Reshaping a nanobody against a bacterial branched-chain amino acid aminotransferase

The target, a bacterial branched-chain amino acid aminotransferase or possibly one domain of it: MFALLPIPNASEGRLALMTQQTTFSLEPNPNALDAATREALMRDPAFGRVFTDHMVTITWREGQGWQDAKVTARKPFSIDPACSVLHYGQEIFEGMKAYRGADGAVTLFRPLENARRFQASAKRMAMPALPESLFLEAIEQLVRVDQAWVPHGSGSLYLRPFMFANEVFLGIKPAFLASSRPPSLFSA

The starting binder, a nanobody of 124 residues: QVQLQESGGGLVQAGGSLRLSCAASGRTDDLLAMGWFRQAPGKEREFVAAISRYSRNTYDADSVKGRFAISRDNAKNTVYLQMNSLKPEDTAVYYCAATEGLLLYFRPSDMDYWGQGTQVTVSS

The predicted pose of the binder on its target:
């Protein structure tokens, strides 16, 4: 058994490593599309965008850090009308693709570069930086659960990591709460 | 580029143990996984074990599960393969490999960098 030892925030030592672990929970989509329906959608990308079955969310709370990492069925957010992103546009995003090679393997091109850009964007927008490890693990978990959506041949699965400020502002120094959500978008 | 250097191979009796090391040097900051493959004479190179550089996940081939354990020392850019309860069937050249890709599977064709290999021989 290991106890967490308090260390000053300026220290980069053992406390930072021992407090960053977040386990992604998995709640599989019970209504995931069957193979025939999915393949038909991927073969004939109609007028609207085709989304995959799942999404990943992680929440940041001031004073608590990154938490509640989970993979769930894709679903809408519930957002308060005073949510700061709707008023100040405080949000960031990335774009990346997963490909299926001729041998059936699914790969992503240089996902660490996307993770680093996401951090730089967060700093520019005065948002908390998502650790590279959490970014990469979120992408891995999403692609693993939805890898059947990666088309064969020349198409790809488009992934949209994004983060927005969802704090309700009512004061001069509002408490800051943000979440990071990589979307799964099919793009061919 | 990235250079990988294996060490720790040798001759051991069945039931014995060896510990392989793989030190990575060069532009290692972009590596996302490191691991081990092996190739016995006349056979294709096969996956043994791998470790994520960004999560706690490790991965084992079924043939070595429970006997081999992979670990890392990030300060030294080194991964280790602890091989216990060795069998003559474990005789092979063991190769360190690394990738900058995020892989769902660990196949030789998906690895970006390879070491020179170290011989492991298990005698009966």
């Amino acid at each position: 058994m290991f106890a967490l030892l308090p260390i000053p925030n300026a220290s980069e030592g053992r406390l930072a490593l021992m407090t960053q672990q977040t386990t992604f929970s998995l709640e599989p989509n019970p209504n995931a599309l069957d193979a025939a329906t999915r393949e038909a959608l991927m073969r004939d990308p109609a007028f609207g965008r085709v989304f995959t079955d799942h999404m990943v969310t992680i929440t940041w709370r001031e004073g608590q850090g990154w938490q509640d990492a989970k993979v769930t069925a894709r679903k809408p957010f519930s957002i308060d009308p005073a949510c700061s992103v709707l008023h100040y546009g405080q949000e960031i995003f990335e774009g990346m693709k997963a490909y299926r090679g001729a041998d059936g393997a699914v790969t992503l091109f240089r996902p660490l570069e996307n993770a680093r850009r996401f951090q730089a964007s967060a700093k520019r927008m005065a948002m908390p930086a998502l650790p590279e490890s959490l970014f990469l693990e979120a992408i891995e978990q999403l692609v693993r659960v939805d890898q059947a959506w990666v088309p064969h041949g020349s198409g790809s699965l488009y992934l949209r990591p994004f983060m927005f400020a969802n704090e309700v502002f009512l004061g001069i120094k509002p408490a800051f709460l943000a979440s990071s959500r990589p979307p799964s978008l099919f793009s061919a | 580029q990235v250079q990988l250097q294996e060490s720790g191979g040798g001759l051991v009796q069945a039931g014995g143990s060896l510990r392989l090391s793989c030190a990575a040097s060069g532009r290692t900051d972009d590596l996302l996984a490191m691991g081990w493959f092996r190739q016995a004479p006349g056979k294709e190179r096969e996956f043994v074990a791998a470790i994520s550089r960004y999560s706690r996940n490790t991965y084992d081939a079924d043939s070595v599960k429970g006997r081999f354990a992979i670990s890392r020392d990030n300060a030294k850019n080194t991964v280790y393969l602890q091989m216990n309860s060795l069998k003559p069937e474990d005789t092979a050249v063991y190769y360190c490999a690394a990738t900058e890709g995020l892989l769902l599977y660990f196949r030789p064709s998906d690895m970006d960098y390879w070491g020179q290999g170290t011989q492991v021989t298990v005698s009966s």

The site combined target helices bearing Leu112, Arg116, Leu136, Glu140 and Arg144 with a short strand, Gly104 to Thr107, and its flanking loops. All three of the nanobody's binding loops, or CDRs, reached it. In CDR1, Asp30 formed a salt bridge with target Arg116, and Leu32 lay against target Leu112 and Leu136. In CDR2, Tyr54 and Tyr59 hydrogen-bonded to target Glu140. In CDR3, Leu102 sat in a largely hydrophobic patch, Leu104 and Tyr105 reached target Arg144 and Gln147 respectively, and Arg107 paired with target Asp103.

Numbering runs sequentially along each chain and follows no antibody scheme. All structures and binding effects described here were computed by a prediction model, not measured in a laboratory.

1. With Asp29Ser, Arg107Ile and Ser109Arg, the binder's predicted engagement with the target intensified. The salt bridge to target Asp103 moved along CDR3 from position 107 to Arg109, where serine had made no steady contact, leaving Ile107 grazing target Asp103 and Ala105. In CDR1, position 29 lost its backbone hydrogen bond to target Arg116. The pose shifted, and binder Tyr59 gained hydrogen bonds to target Gln20 and Arg144. No single swap could take the credit here, and all three were carried forward.

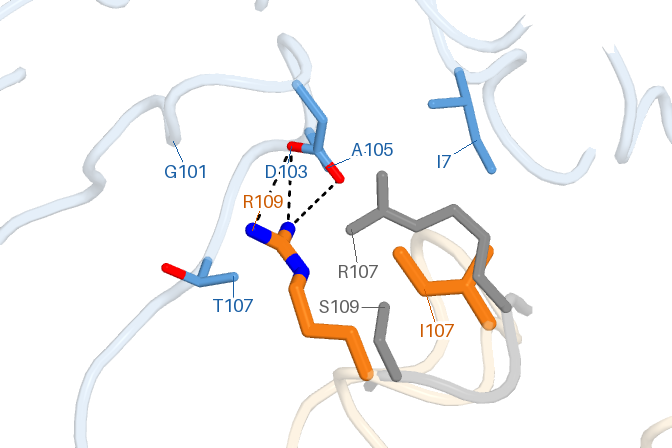
Arg107Ile and Ser109Arg near target Asp103, Ala105 and Thr107, with the old binder laid onto the new pose, old side chains in gray, new ones in orange and target residues in blue. Each close-up shows one of several predicted models, with close polar atoms joined by dashes; the text follows the consensus of the predictions, so the two can differ.

2. Introducing Ser29Phe, Tyr54Asp and Tyr59Val brought a steep decline in predicted binding. In CDR2, Tyr54 had rested against target Ser133, Leu136 and Glu137 while hydrogen-bonding to Glu140, and Tyr59 had bonded to target Gln20 and Arg144. The variant could not be placed reliably, so its contacts were unknown. Losing both rings and bringing a negative charge toward the target's glutamates plausibly hurt, though the phenylalanine at the edge of the interface may also have contributed.

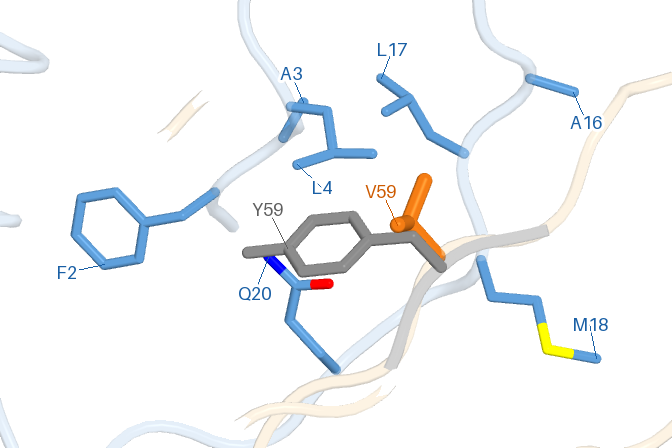
Tyr59Val near target Ala3, Leu4 and Gln20, with the variant laid onto the earlier design's pose.

3. Thr58Lys, Leu103Glu and Tyr105Met marked a large predicted regression from the best design so far. Binder Tyr105 had touched target Leu5, Pro6, Ala105 and Val106 and hydrogen-bonded to the Val106 backbone, whereas methionine kept only Ala105. Binder Glu103 lay against target Thr107, without leucine's backbone hydrogen bond to target Arg144. In CDR2, Lys58 lost threonine's faint contact with target Met18 and Gln20. A charge within a hydrophobic stretch of CDR3 may have been costly, but the other swaps and a shifted pose blurred the cause.

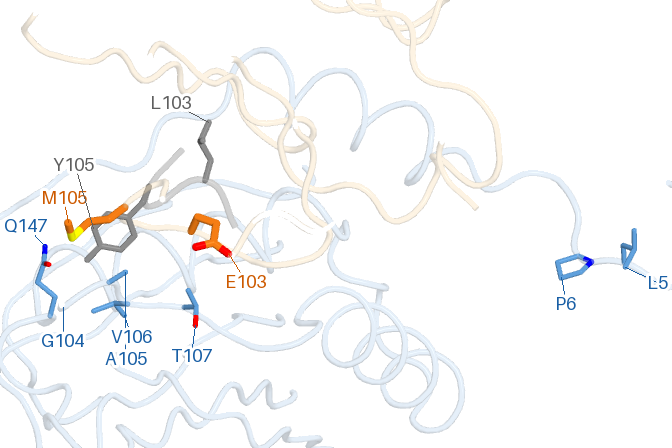
Tyr105Met and Leu103Glu beside target Leu5, Pro6, Ala105, Val106 and Thr107.

4. With Tyr54Ser, Arg56Lys and Glu100Leu introduced, the binder's computed affinity fell sharply. No dependable pose emerged. Beforehand, binder Arg56 had touched target Gln21 and binder Glu100 had only brushed target Pro111, while Tyr54 had lain along the target helix from Ser133 to Glu140. Serine keeps a hydroxyl but lacks tyrosine's reach and flat surface, which made that swap the likeliest cause.

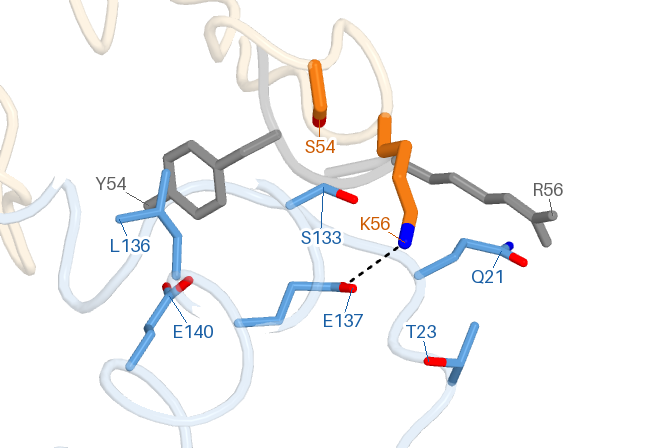
Tyr54Ser and Arg56Lys with target Gln21, Ser133, Leu136, Glu137 and Glu140.

5. For Leu32Tyr, Leu102Phe and Tyr105Arg, predicted binding was much lower. Binder Leu102 had nestled among target Leu108, Pro111, Leu136, Ile139 and Glu140, with binder Leu32 covering neighbouring Leu112 and Leu136 on the target. Aromatic rings may have been too bulky for these places, and arginine put a charge where tyrosine had met mostly nonpolar residues. The model gave no trustworthy arrangement in which to check either idea.

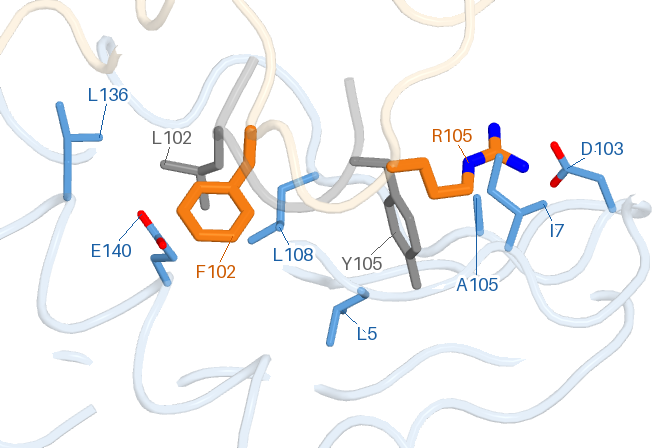
Tyr105Arg and Leu102Phe near target Ala105, Leu108 and Leu136, with the variant laid onto the earlier design's pose.

6. The Ser52Ile variant's modelled engagement with the target intensified greatly. Neither side chain at this CDR2 position made steady contact with the target, so direct contacts did not explain the gain. Isoleucine may instead have supported the binding loops from within. As the pose shifted, binder Glu100 gained a salt bridge to target Arg110, and binder Leu32 reached target Pro111. There were apparent costs too: binder Tyr59 lost its bonds to target Gln20 and Arg144, binder Leu102 left target Leu136, and binder Arg53 approached the like-charged target Arg116. The swap was kept.

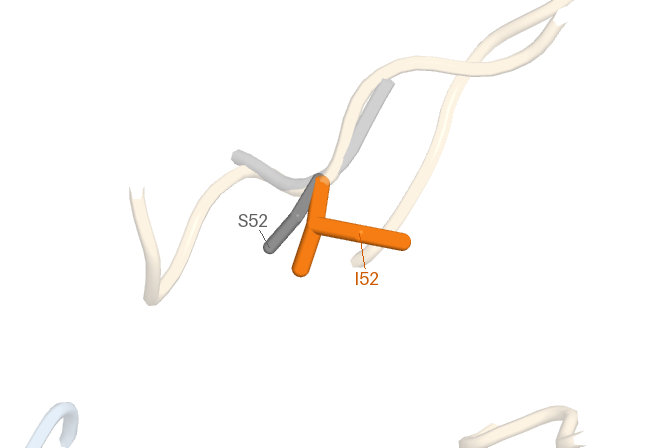
Ser52Ile, with the old binder laid onto the new pose and no target residue near enough to draw.

7. Introducing Arg56Gly, Tyr105Gly and Asp110Gly produced no real shift in predicted binding. The binder gave up the contact of Arg56 with target Gln21, that of Asp110 with target Thr107, and those of Tyr105 with target Ala105 and Gln147, including a hydrogen bond. The pose moved, and binder Ile107 settled against target Asp103. Either the lost contacts were worth little or the effects offset one another, a reminder that a visible hydrogen bond need not be essential. The glycines were not adopted.

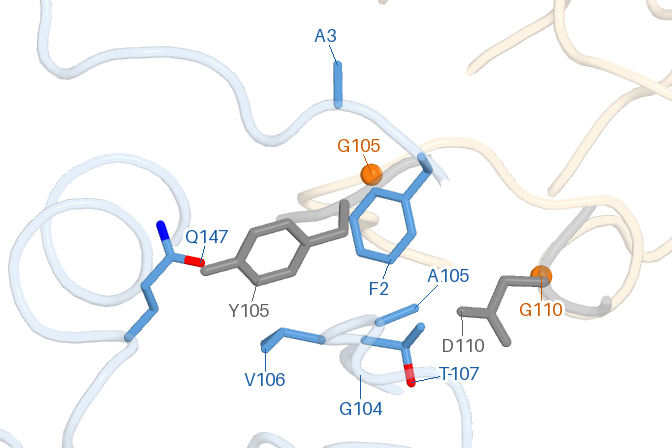
Tyr105Gly and Asp110Gly near target Ala105, Thr107 and Gln147.

8. Ile107Arg was a large computed step back from the best design so far. Restoring the original arginine traded contact with target Ala105 for a salt bridge to target Asp103. The pose shifted, however, and the binder lost the Glu100 bridge to target Arg110, the Leu32 contact with target Pro111, and the backbone pairing of Leu102 with target Leu108. This lone swap showed that the model preferred isoleucine here, perhaps because arginine drew CDR3 away from a better overall fit.

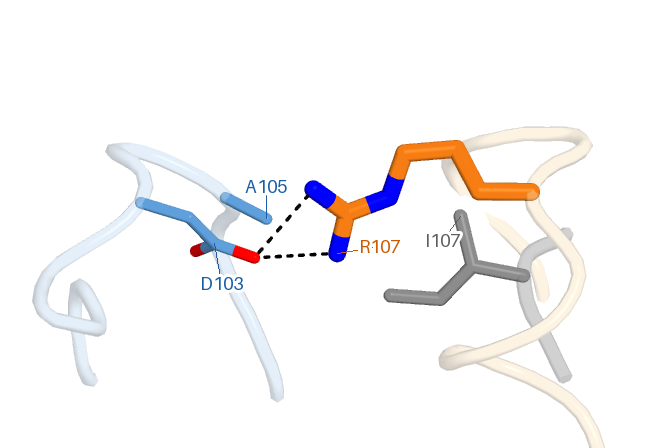
Ile107Arg beside target Asp103 and Ala105.

9. With Gly101Asn and Leu102Ile introduced, the binder's predicted affinity rose. Glycine had only skimmed the target, whereas Asn101 lay against target Thr107 and Phe109 and hydrogen-bonded to the backbone of Arg110. Binder Ile102 kept leucine's contacts, including the backbone pairing with target Leu108, and added target Leu136. An amide suits exposed backbone, and isoleucine's different branching may have fitted the hydrophobic patch better. The shifted pose also separated binder Arg53 from target Arg116. Both swaps were carried forward, their separate shares unresolved.

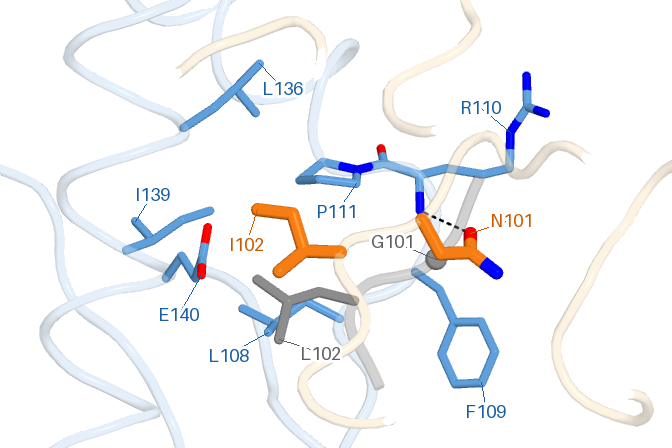
Leu102Ile and Gly101Asn among target Leu108, Phe109, Arg110, Pro111 and Leu136.

10. For Tyr54Glu and Ile102Leu, expected binding was far lower. Binder Glu54 touched only target Ser133, losing tyrosine's contacts with Leu136 and Glu137 and its hydrogen bond to Glu140. Binder Leu102 also fell short of target Leu136, so both positions let go of the same hydrophobic residue as the pose shifted. Repulsion from the target's glutamates probably added to the loss.

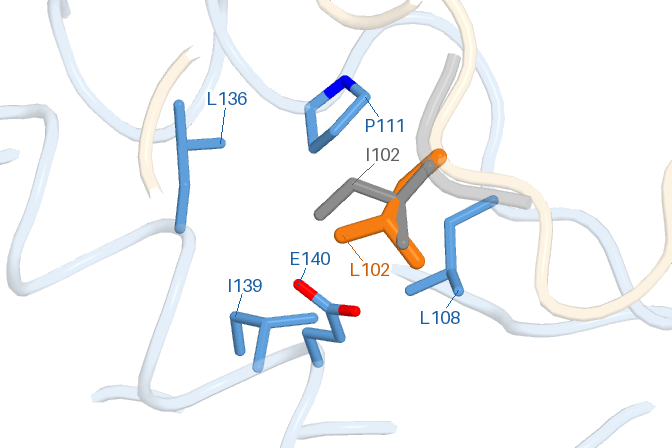
Ile102Leu with target Leu108, Pro111, Leu136, Ile139 and Glu140.

11. With Tyr54Thr, Leu104Asp and Ile107Phe, predicted engagement faded severely. The model could not settle on a placement. Binder Leu104 had paired its backbone with target Val106 and rested against Val143, Arg144 and Gln147. Aspartate might seem a partner for that arginine, but it would pay to shed water beside the valines. The loss of the Tyr54 ring and the added bulk at 107 were other possible causes.

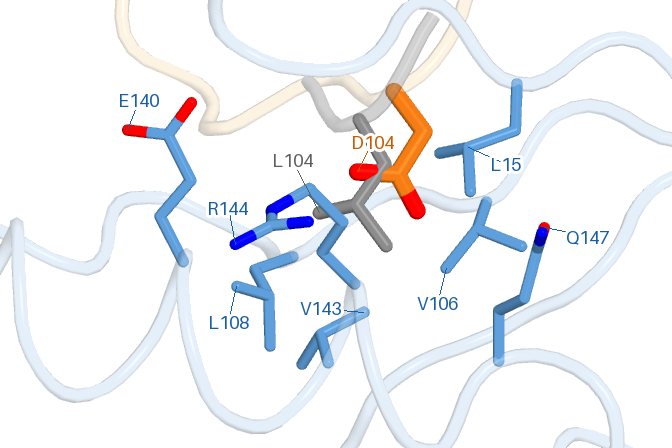
Leu104Asp near target Val106, Val143, Arg144 and Gln147.

12. Introducing Ser29Asn left computed binding about where it was. Both small polar side chains made only glancing contact with target Leu112 and Arg116, suggesting that this CDR1 position contributed little with either. Serine stayed.

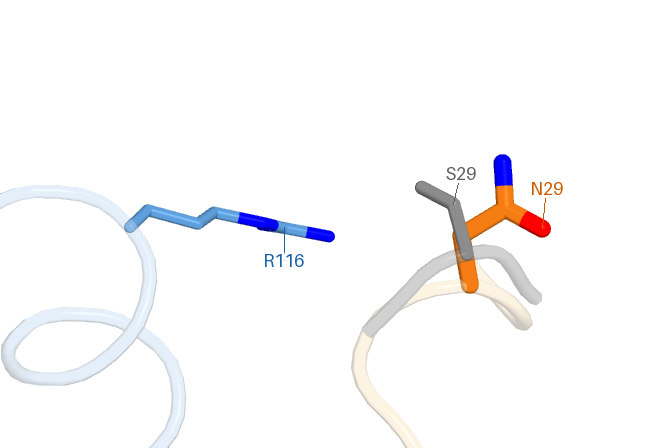
Ser29Asn beside target Arg116.

13. Asp30Ser, Tyr59Trp and Tyr105Leu amounted to a predicted regression from the best design so far. Each removed a polar link: Asp30's salt bridge to target Arg116, Tyr59's hydrogen bond to target Glu140, and Tyr105's to target Gln147. In the shifted pose, binder Trp59 leaned on target Arg144 and binder Leu105 on target Ala105, which apparently did not compensate. Since design 7 had tolerated glycine at 105, the other two swaps were the stronger suspects.

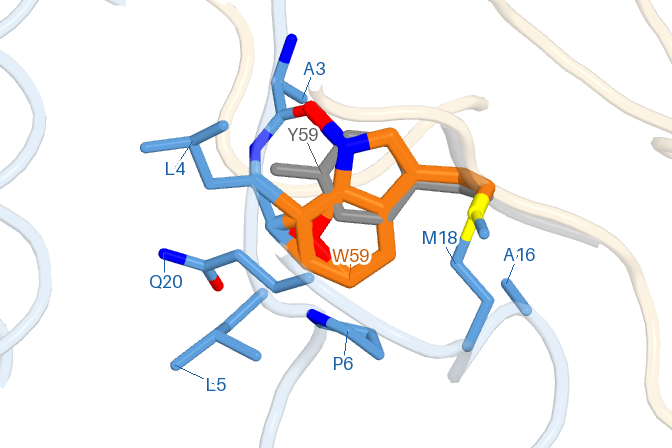
Tyr59Trp near target Ala16, Met18 and Gln20.

14. With Leu32Ile, Ile102Leu and Ile107Tyr introduced, modelled affinity fell steeply. Binder Tyr107 made fuller contact than isoleucine, meeting target Arg14, Asp103 and Ala105 and hydrogen-bonding to the Asp103 backbone. But binder Leu102 lost target Leu136 and Ile139, binder Ile32 exchanged target Pro111 for Leu112, and binder Arg53 again neared target Arg116. New contacts at the rim seemingly could not repay a looser hydrophobic centre.

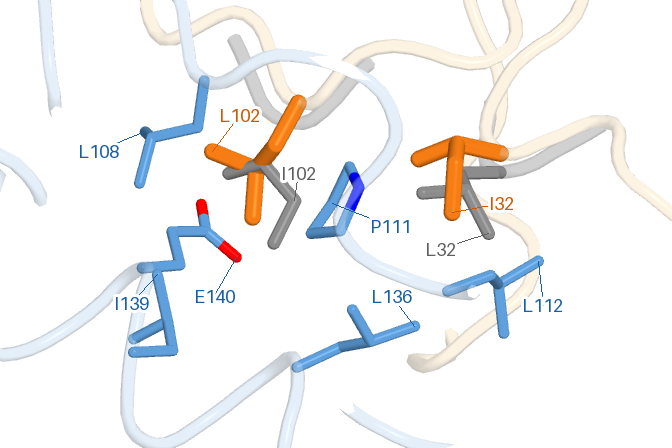
Ile102Leu and Leu32Ile among target Pro111, Leu112, Leu136 and Ile139.

15. For Tyr54Ser and Phe106Thr, predicted binding was drastically lower. The variant's position on the target was uncertain. Binder Phe106 had merely grazed target Ser11 and Gly13, so the loss of Tyr54's broad contact with the helix was the simpler explanation, although phenylalanine could also have helped shape CDR3.

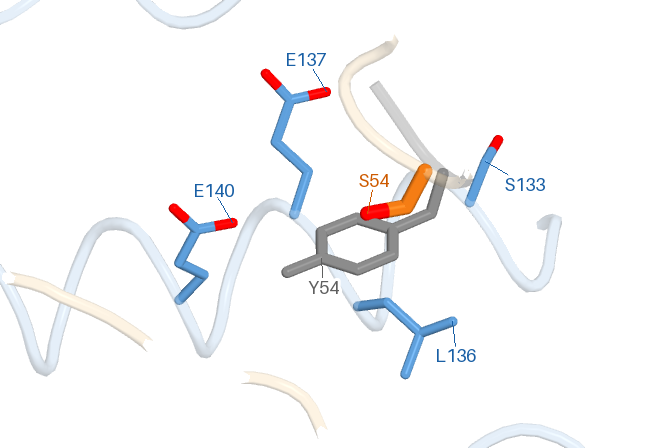
Tyr54Ser near target Ser133, Leu136, Glu137 and Glu140, with the variant laid onto the earlier design's pose.

16. With Tyr54Ser and Ile107Thr, the binder's expected engagement faded greatly. The pose held, which made the comparison clearer. Binder Ser54 still touched target Ser133 and Leu136 but reached neither Glu137 nor Glu140, and the hydrogen bond was gone. Binder Thr107, like isoleucine, only brushed target Asp103 and Ala105. The contacts pointed to the missing tyrosine, though design 8 had shown that position 107 could matter too.

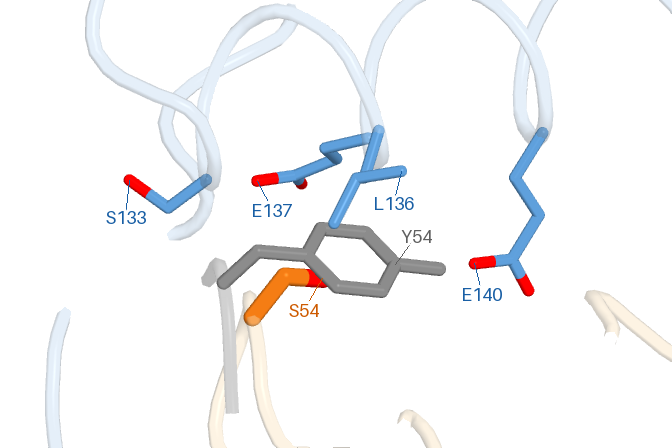
Tyr54Ser beside target Ser133, Leu136, Glu137 and Glu140.

17. Introducing Asn101Leu, Leu104Val and Arg109Leu gave a large decline in predicted binding. Binder Leu101 still lay against target Thr107 and Phe109, but its side chain could not bond to the Arg110 backbone. The shorter Val104 no longer reached target Gln147, and Leu109 replaced the salt bridge to target Asp103 with a backbone hydrogen bond. Binder Glu100 also lost its bridge to target Arg110. These target loops appeared to need polar partners as well as a matching shape.

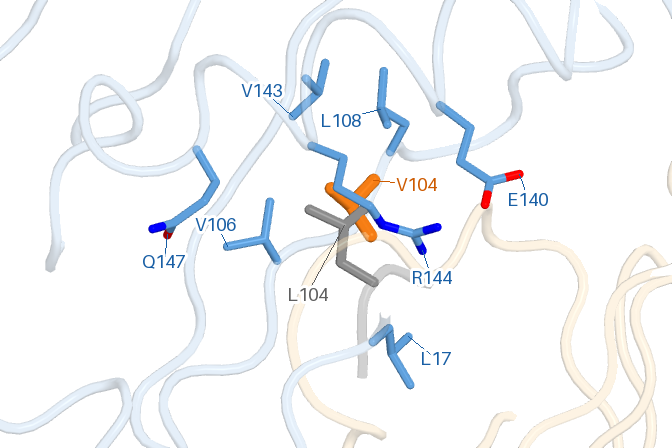
Leu104Val among target Val106, Val143, Arg144 and Gln147.

The best design overall was design 9, carrying Asp29Ser, Ser52Ile, Gly101Asn, Leu102Ile, Arg107Ile and Ser109Arg. It was predicted to bind far better than the starting nanobody, and its interface was modelled with confidence.

Its sequence: QVQLQESGGGLVQAGGSLRLSCAASGRTSDLLAMGWFRQAPGKEREFVAAIIRYSRNTYDADSVKGRFAISRDNAKNTVYLQMNSLKPEDTAVYYCAATENILLYFIPRDMDYWGQGTQVTVSS

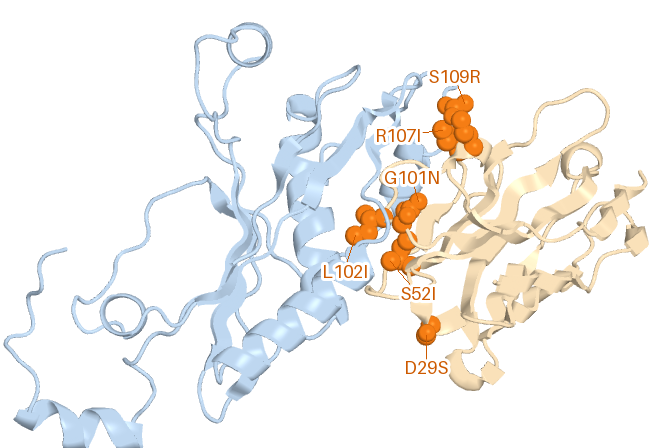
The whole final complex, with the target in pale blue, the binder in pale orange and the side chains that differ from the start as orange spheres.

Against this target, the predictions favored a hydrophobic centre ringed by polar partners. Binder Ile102 and Leu104 paired their backbones with target Leu108 and Val106 and laid aliphatic side chains against the helix spanning target Leu136 to Gln147. Binder Leu32 helped cover target Pro111 and Leu136, while Tyr54 supplied a ring for the helix and a hydroxyl for target Glu140. Around these, the favored binder offered an amide at 101 for the target's Arg110 backbone, acids at 30 and 100 for target Arg116 and Arg110, arginine at 109 for target Asp103, and tyrosine at 59 for target Glu140. Most of these preferences were inferred from contacts and combined swaps. Only the benefits of isoleucine at 52 and 107 were isolated, and both seemed largely indirect.

The predictions disfavored every design that replaced Tyr54 with a small or acidic residue, as well as arginine at 107. With less certainty about the individual swaps, they also argued against acids at binder positions 103 and 104, aromatic bulk at 32 and 102, a return to leucine at 102, and nonpolar residues at 101 and 109.